# Mutating a nanobody against a nickel-type superoxide dismutase maturation protease

The target was the nickel-type superoxide dismutase maturation protease of an Anaerolineales bacterium, or possibly one domain of it.

Target sequence: MKTARWLFPPLLVVFLLFMWGGWHKRELVLWAVGRRRRFRVVENSMLPTFREGDEVLVAVGEKRPFSPGDIVIAQHPLKEIKLIKRVDRVLADGRLFLLGDNPAESSDSRAFGPVVQQMIIGRVTGKF

Starting nanobody, numbered sequentially along the chain: EVQLVESGGGLVQAGGSLRLSCVASGITLSGRILAWYRQPPGNERDWVATIYGSKTLYADSVKGRFTVSRDNAKNTLYLQMNSLEPEDTATYYCWDEKKQIWGQGTLVTVSS

In silico complex, binder last:
């Protein structure tokens, strides 16, 4: 009887880990030292970028200004809930116009105007 | 069928006041995020004000002059516009966030 033995091509495995691991290793270290918080997506306003049930890492306490294209966790200005949205633009006074990636299911700055940067909890840096 | 119908627009001199109404049918306005927008001639539609429960938000250009309110018994959204200026000239729309529907608009013209 012949058993198929799997072969590890060690150079390929090392290369794939090298290509995959740099970003993930940094984020895991930052999470371990408290520079990252984990949040679970509970809505579909960011489809297809994020789906309900996805978990994201969020950089908290960053001092750098937010830029268009950043994905942020923010406090909703009207409700006691948190939002995940993309920064569409930064206004001249530093306020952020937030949009969901799924406009059909997004309650965002189209409904409540731009938000002050103090409402931003942090910037999304990765997904699990 | 869901409809929003704005009314109360017209011609007013600078410094004057108008009250816009938005009557809803097919939906109940209570418990909804509702907004007023305006579209100046030849320009894009701009956000003006939003109401949710007792909370209100205003664009900087209208803060202190405009007041948004809701009468749940009449299923009607209001915009009280005071100290009107020529730059307030626009077609005003109400908007329901949940259904993402617009009214037909009501024209406000502010003359100098």
């Amino acid at each position: 009887m012949k058993t198929a033995r799997w072969l590890f091509p060690p150079l390929l495995v090392v290369f794939l880990l090298f290509m995959w691991g740099g970003w993930h290793k940094r984020e895991l270290v930052l999470w371990a030292v408290g520079r990252r918080r984990r949040f679970r997506v509970v809505e579909n306003s960011m489809l297809p970028t994020f789906r309900e049930g996805d978990e994201v890492l969020v950089a908290v306490g960053e001092k750098r200004p937010f830029s268009p294209g950043d994905i942020v966790i923010a406090q909703h200005p009207l409700k006691e809930i948190k939002l995940i949205k993309r920064v569409d633009r930064v206004l001249a006074d530093g306020r952020l116009f937030l949009l969901g990636d799924n406009p059909a299911e997004s309650s965002d700055s189209r409904a409540f105007g731009p938000v002050v940067q103090q409402m931003i909890i942090g910037r999304v840096t990765g997904k699990f | 069928e869901v409809q929003l119908v704005e009314s109360g627009g017209g011609l007013v001199q600078a410094g004057g006041s108008l009250r816009l109404s938005c009557v809803a049918s097919g939906i109940t306005l209570s418990g909804r995020i509702l907004a007023w927008y305006r579209q100046p001639p030849g320009n894009e539609r701009d956000w003006v004000a939003t109401i949710y429960g007792s909370k209100t938000l205003y664009a900087d250009s209208v803060k202190g002059r405009f007041t948004v309110s809701r009468d749940n018994a009449k299923n009607t959204l209001y915009l009280q516009m005071n100290s009107l200026e020529p730059e307030d000239t626009a077609t005003y729309y109400c908007w329901d966030e949940k259904k993402q529907i617009w009214g037909q608009g009501t024209l406000v013209t502010v003359s100098s």

All structures and effects on binding described here came from computation, and none was measured in the laboratory.

## Threonine 50 to isoleucine, glutamate 97 to isoleucine

Placing isoleucines at these CDR2 and CDR3 positions was expected to reduce affinity greatly. In the starting nanobody, which remained the template for further mutations, Thr50 hydrogen-bonded to the backbone of target Ala111 and Glu97 grazed target Ser107. Isoleucine side chains cannot form hydrogen bonds, but the mutant could not be placed reliably on the target, leaving the cause uncertain.

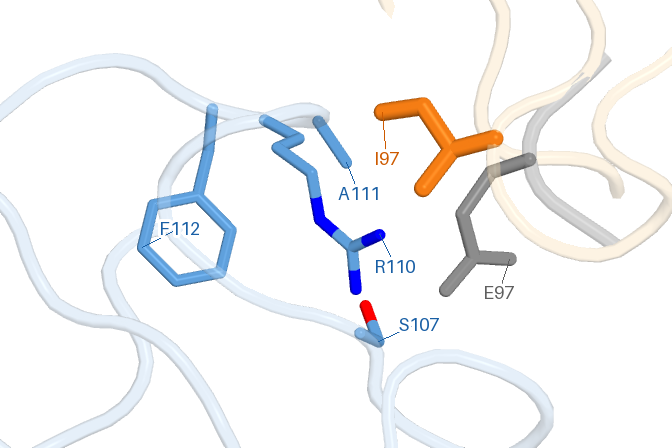
Glutamate 97 to isoleucine, overlaid on the template's pose, with the old side chain gray, the new one orange and target Ser107, Arg110, Ala111 and Phe112 blue. Throughout, dashed lines are the polar contacts of just the one model drawn; only those that persist from model to model count as bonds in the text.

## Leucine 57 to lysine, glutamine 100 to leucine

A large reduction in affinity was expected from this pair. Leu57 in CDR2 had rested against target Leu78 and Phe112, while Gln100 in CDR3 just reached target Ala104. No dependable complex emerged, possibly because charged lysine suited those hydrophobic neighbours poorly.

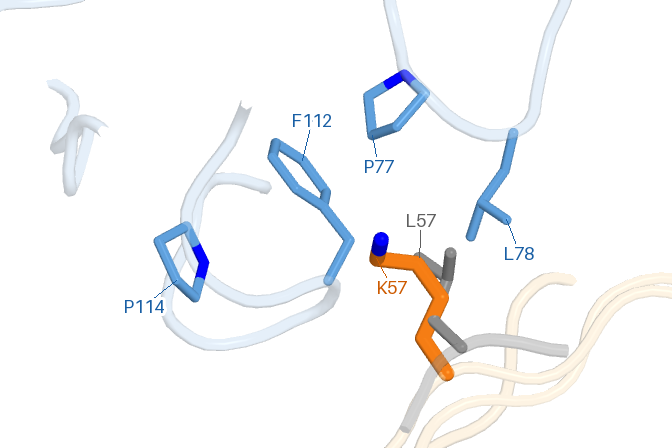
Leucine 57 to lysine, beside target Pro77, Leu78, Phe112 and Pro114.

## Glutamate 97 to aspartate, lysine 99 to arginine

These two conservative CDR3 mutations were expected to enhance affinity, and the mutant became the template. Where glutamate had only brushed target Ser107, Asp97 hydrogen-bonded to it and packed against both it and target Ala111. The shorter side chain may have positioned its carboxylate better. Position 99 made no lasting contact before or after, although its contribution was not tested separately.

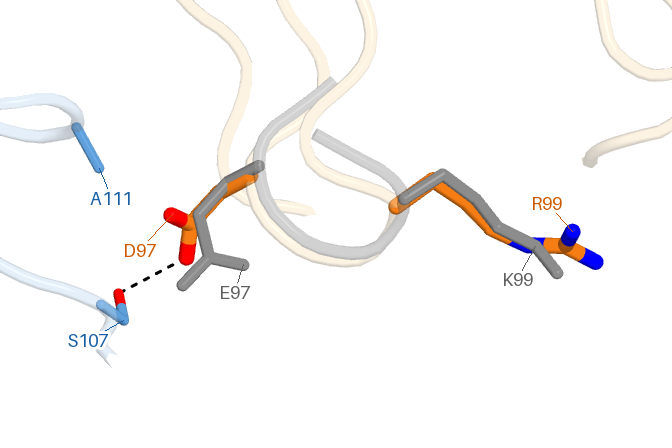
Glutamate 97 to aspartate and lysine 99 to arginine, with target Ser107 and Ala111.

## Isoleucine 33 to asparagine, threonine 50 to isoleucine

Together, Asn33 and Ile50 were expected to reduce affinity sharply. Ile33 in CDR1 had leaned on target Leu78 and Lys79, and Thr50 had combined its hydrogen bond with packing against target Ala111 and Phe112. Like the earlier Ile50 mutant, this one had no reliable binding position, suggesting limited room there, though neither isolated that mutation.

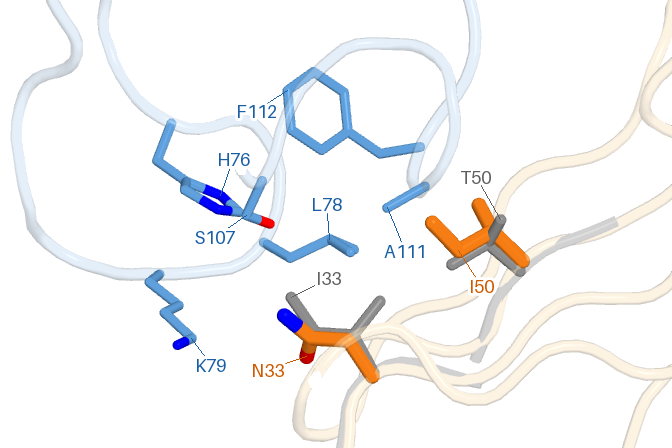
Isoleucine 33 to asparagine and threonine 50 to isoleucine, overlaid on the template's pose near target Leu78, Lys79, Ala111 and Phe112.

## Isoleucine 33 to arginine, alanine 35 to leucine

Enlarging both CDR1 residues was expected to reduce affinity severely. Ile33 had packed against target Leu78 and Lys79, and Ala35 had lightly touched target Ala111. The new contacts could not be established, but added charge and bulk might have kept the surfaces apart.

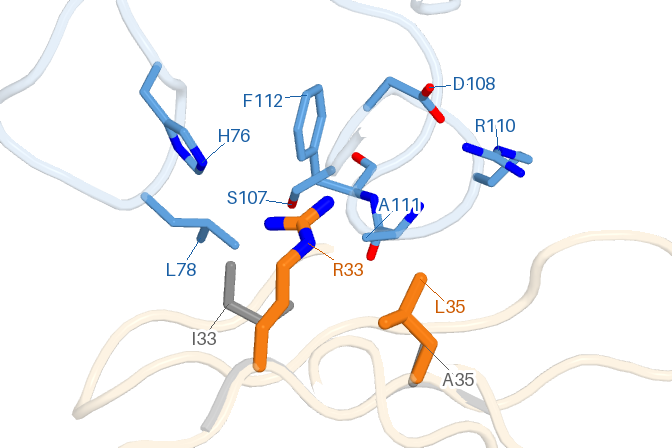
Isoleucine 33 to arginine and alanine 35 to leucine, overlaid on the template's pose near target Leu78, Arg110 and Ala111.

## Serine 30 to lysine

Lysine at this CDR1 position was expected to leave affinity about the same. Neither serine nor lysine contacted the target consistently, which probably explained why the extra length and charge were tolerated. The template kept Ser30.

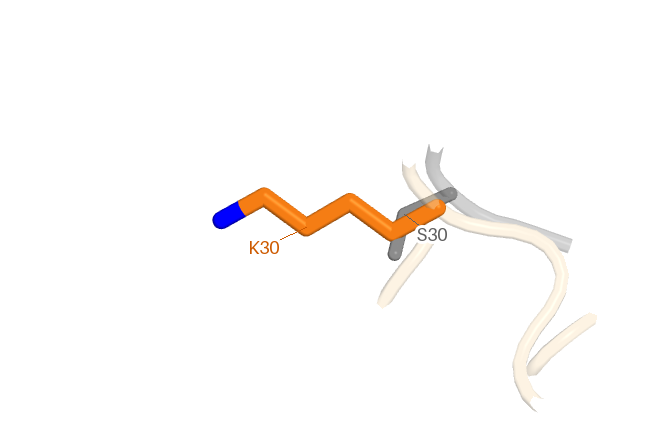
Serine 30 to lysine, with no target residue near enough to be drawn.

## Tyrosine 52 to tryptophan, aspartate 97 to histidine

Expected affinity fell steeply with Trp52 and His97. Tyr52 in CDR2 had lain against target Leu78 and Lys79, while Asp97 supplied the hydrogen bond to target Ser107. Both replacements were larger and may have crowded these sites, but there was no trustworthy complex in which to check.

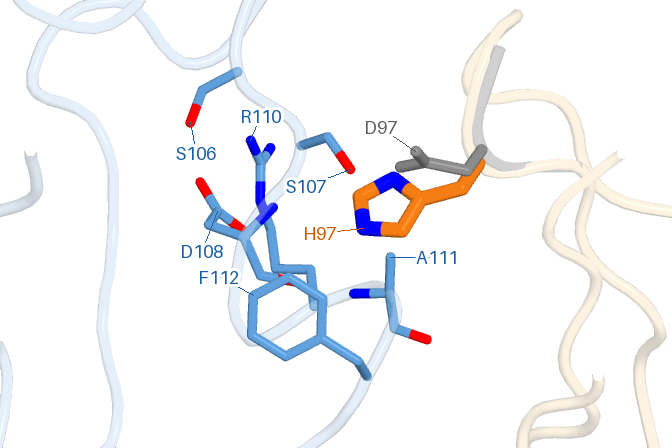
Aspartate 97 to histidine, overlaid on the template's pose near target Ser107, Asp108 and Ala111.

## Tyrosine 52 to asparagine, lysine 55 to arginine

This CDR2 double mutant was expected to reduce affinity. Both positions still packed against target Leu78, the hydrogen bond to its backbone passed from Lys55 to Asn52, and Arg55 formed a salt bridge with target Glu80. However, position 52 lost its packing with target Lys79, as did nanobody Ile33 with target Leu78. The new polar contacts apparently did not make up for those losses.

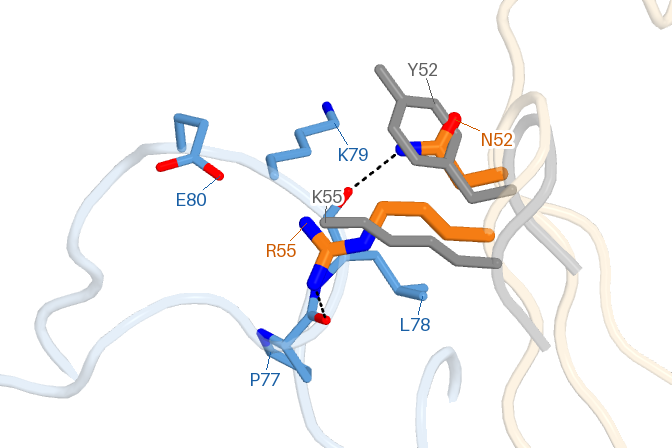
Tyrosine 52 to asparagine and lysine 55 to arginine, beside target Leu78, Lys79 and Glu80.

## Serine 54 to aspartate, tryptophan 95 to tyrosine

Enhanced affinity was expected from Asp54 with Tyr95, and both were carried forward. In CDR3, Tyr95 packed against target Ala111, which tryptophan had scarcely reached, and nanobody Gln100 gained a hydrogen bond to the backbone of target Pro103. The smaller ring perhaps let the loop settle closer. Position 54 in CDR2 had no stable contact either way, but could not be ruled out as a contributor.

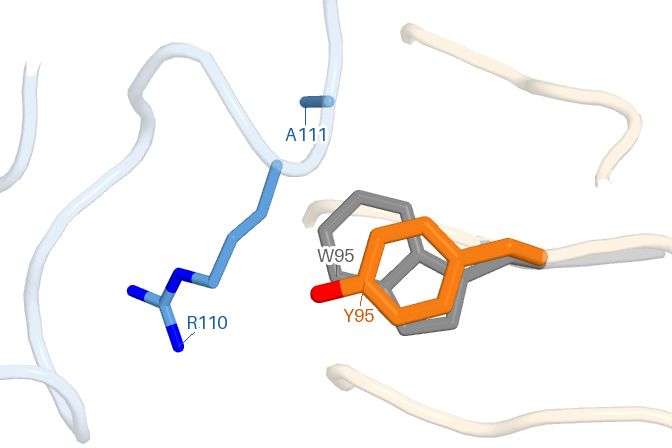
Tryptophan 95 to tyrosine, beside target Arg110 and Ala111.

## Tyrosine 52 to serine, tyrosine 95 to lysine

Replacing both tyrosines was expected to reduce affinity greatly. Ser52 held on to target Leu78 but lost Lys79, and Lys95 gave up the contact with target Ala111. Nanobody Trp47 and Thr50 traded some contacts for others, while Ile33 stopped packing against target Leu78. The rings seemed to provide surface that a tiny side chain and a flexible, charged one could not replace.

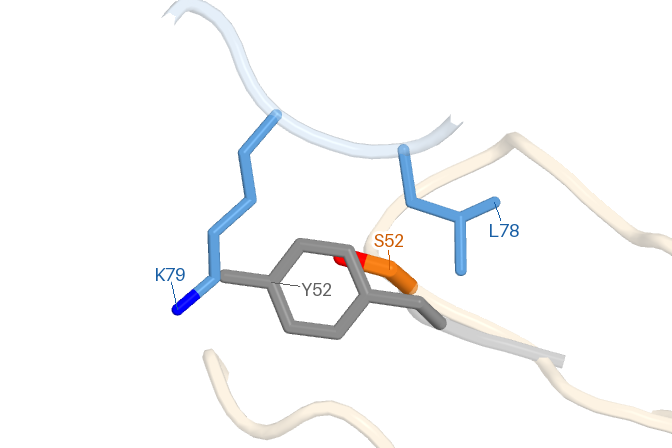
Tyrosine 52 to serine, beside target Leu78 and Lys79.

## Isoleucine 33 to arginine, leucine 57 to valine

With Arg33 and Val57, affinity was expected to be much reduced. In the template, Ile33 met target Leu78 and Lys79, and Leu57 spanned target Pro77, Leu78 and Phe112. The mutant found no convincing orientation, perhaps because arginine brought charge into a nonpolar contact and valine lacked reach.

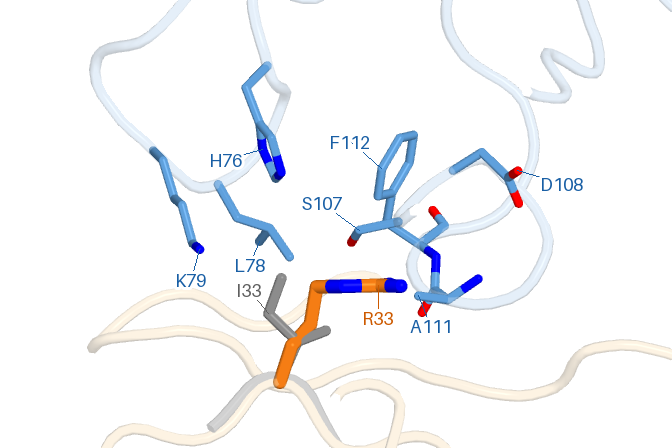
Isoleucine 33 to arginine, overlaid on the template's pose near target Leu78, Lys79 and Ala111.

## Threonine 50 to alanine

This single CDR2 mutation was expected to enhance affinity, and it joined the template. Ala50 only skimmed target Leu78, Ala111 and Phe112, giving up threonine's hydrogen bond to the Ala111 backbone. Framework Trp47 bonded to that residue's backbone instead, while nanobody Lys55 lost its hydrogen bond to target Leu78. Trimming a side chain had seemingly improved its neighbours' fit, a reason to look beyond the mutated residue's own contacts.

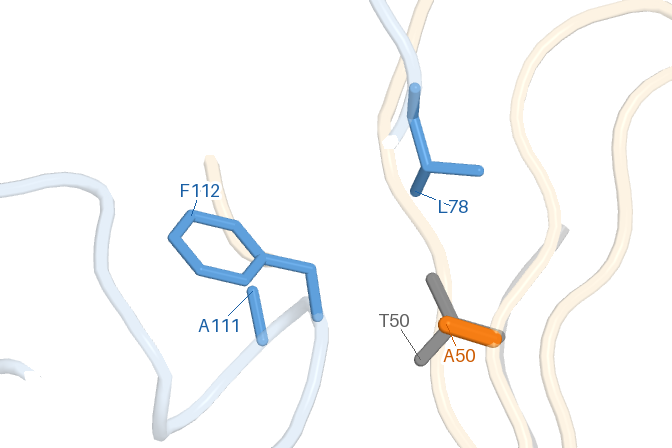
Threonine 50 to alanine, beside target Leu78, Ala111 and Phe112.

## Isoleucine 33 to aspartate, leucine 57 to phenylalanine

Combining Asp33 and Phe57 was expected to reduce affinity drastically. Ile33 by now packed against target Lys79 and Ala111, and Leu57 against target Pro77, Leu78 and Phe112. A buried carboxylate or an oversized ring could have been responsible, but the mutant's placement was too uncertain to tell.

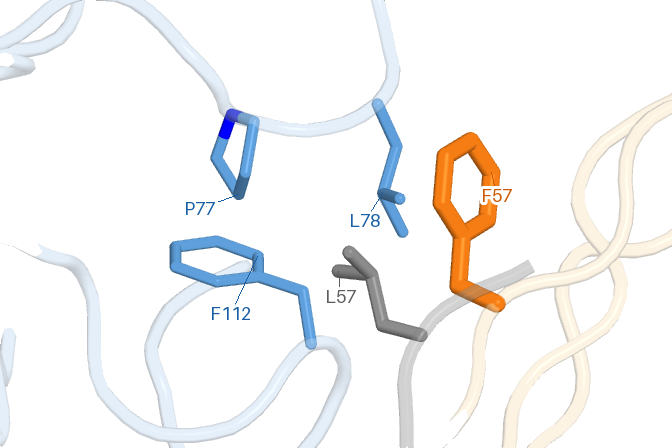
Leucine 57 to phenylalanine, beside target Pro77, Leu78 and Phe112.

## Tyrosine 52 to leucine, aspartate 97 to serine

A major loss of affinity was expected for this mutant. Leu52 preserved the packing against target Leu78 and Lys79, whereas Ser97 lost the hydrogen bond to target Ser107 and hardly met it or Ala111. That pointed toward the missing aspartate, although removing the aromatic ring may also have mattered.

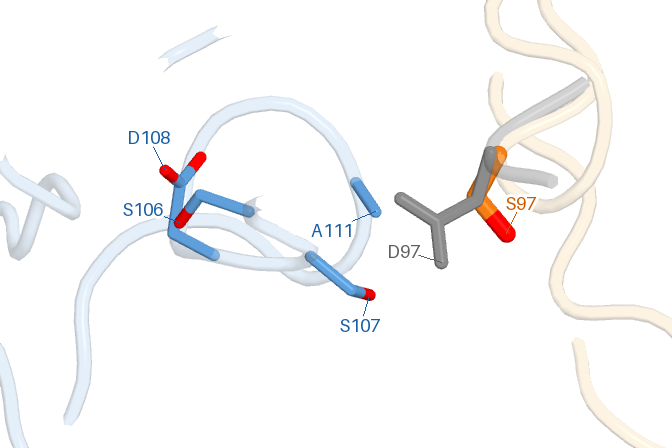
Aspartate 97 to serine, beside target Ser106, Ser107, Asp108 and Ala111.

## Lysine 55 to glutamine, tyrosine 95 to leucine

Gln55 paired with Leu95 was expected to reduce affinity by a wide margin. Neutral Gln55 lacked lysine's salt bridge to target Glu80 and merely brushed Leu78. Leu95 left target Ala111 for a faint contact with Arg110. Nanobody Ala35 gained packing with target Ala111, but Leu57 lost target Phe112 and Gln100 lost target Pro103 and Ala104, suggesting a broader loosening.

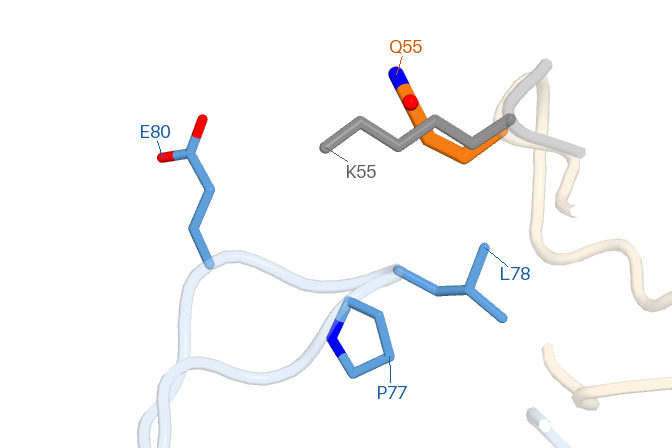
Lysine 55 to glutamine, beside target Pro77, Leu78 and Glu80.

## Alanine 35 to serine, leucine 57 to phenylalanine

Affinity was expected to drop sharply with Ser35 and Phe57. Ala35 had just touched target Ala111, and Leu57 had fitted against target Pro77, Leu78 and Phe112. Neither mutant containing Phe57 gave a reliable complex, which cast suspicion on the ring without clearing the serine.

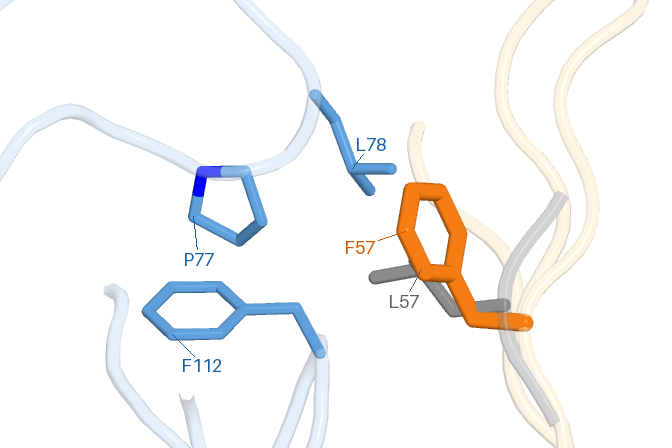
Leucine 57 to phenylalanine, with target Pro77, Leu78 and Phe112.

## Isoleucine 33 to leucine, tyrosine 52 to serine

These mutations were expected to reduce affinity. Leu33 retained packing with target Ala111 and Ser52 with target Leu78, but both lost target Lys79. Lysine's long hydrocarbon stem offers a packing surface, which isoleucine and tyrosine probably covered better.

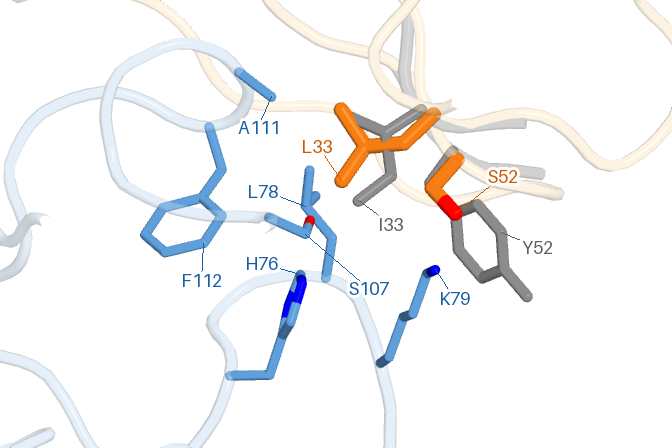
Isoleucine 33 to leucine and tyrosine 52 to serine, near target Leu78, Lys79 and Ala111.

## Alanine 35 to aspartate

On its own, Asp35 was expected to reduce affinity greatly. Alanine had made only glancing contact with target Ala111, yet the mutant had no dependable binding position. The site plausibly lacked room for a larger side chain or water to surround a charge.

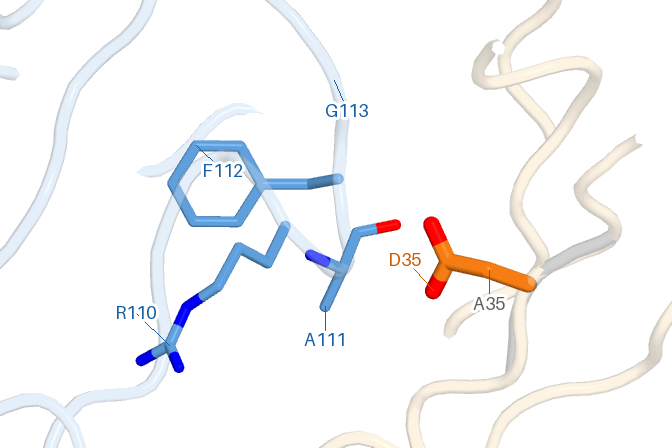
Alanine 35 to aspartate, overlaid on the template's pose near target Arg110, Ala111 and Phe112.

## The final design and what the target favored

The best design was the template carrying Ala50, Asp54, Tyr95, Asp97 and Arg99, which together were expected to enhance affinity greatly over the starting nanobody. Its interface was predicted with confidence.

Final sequence: EVQLVESGGGLVQAGGSLRLSCVASGITLSGRILAWYRQPPGNERDWVAAIYGDKTLYADSVKGRFTVSRDNAKNTLYLQMNSLEPEDTATYYCYDDKRQIWGQGTLVTVSS

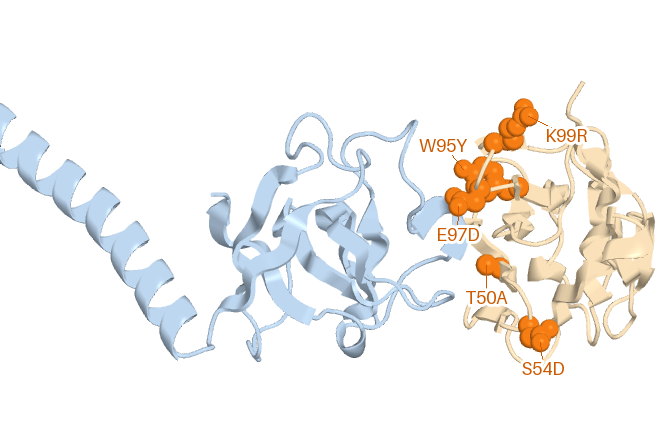
The final complex, with the target pale blue, the nanobody pale orange and the side chains that differ from the start as orange spheres.

The predictions favored a binder that gripped two stretches of the target. Along target Pro77 to Glu80, they favored branched hydrophobic Ile33 and Leu57, aromatic Tyr52, and positive Lys55 opposite Glu80.

Along target Pro103 to Pro114, they favored small residues at nanobody positions 35 and 50, Tyr95 against target Ala111, and short, acidic Asp97 bonded to target Ser107. Nanobody Tyr37, Trp47 and Gln100 hydrogen-bonded to this stretch's backbone. Framework Asp60 added a salt bridge to target Arg95, despite lying near the like charge of target Asp93. The framework positions were never varied.

The predictions disfavored aspartate at nanobody position 35, as well as mutants with charge at 33 or 57, isoleucine at 50, phenylalanine or valine at 57, or replacements for Tyr52, Tyr95 or Asp97. Apart from Ala50 and Asp35, which were tested alone, these preferences rested on paired mutations and were correspondingly less certain.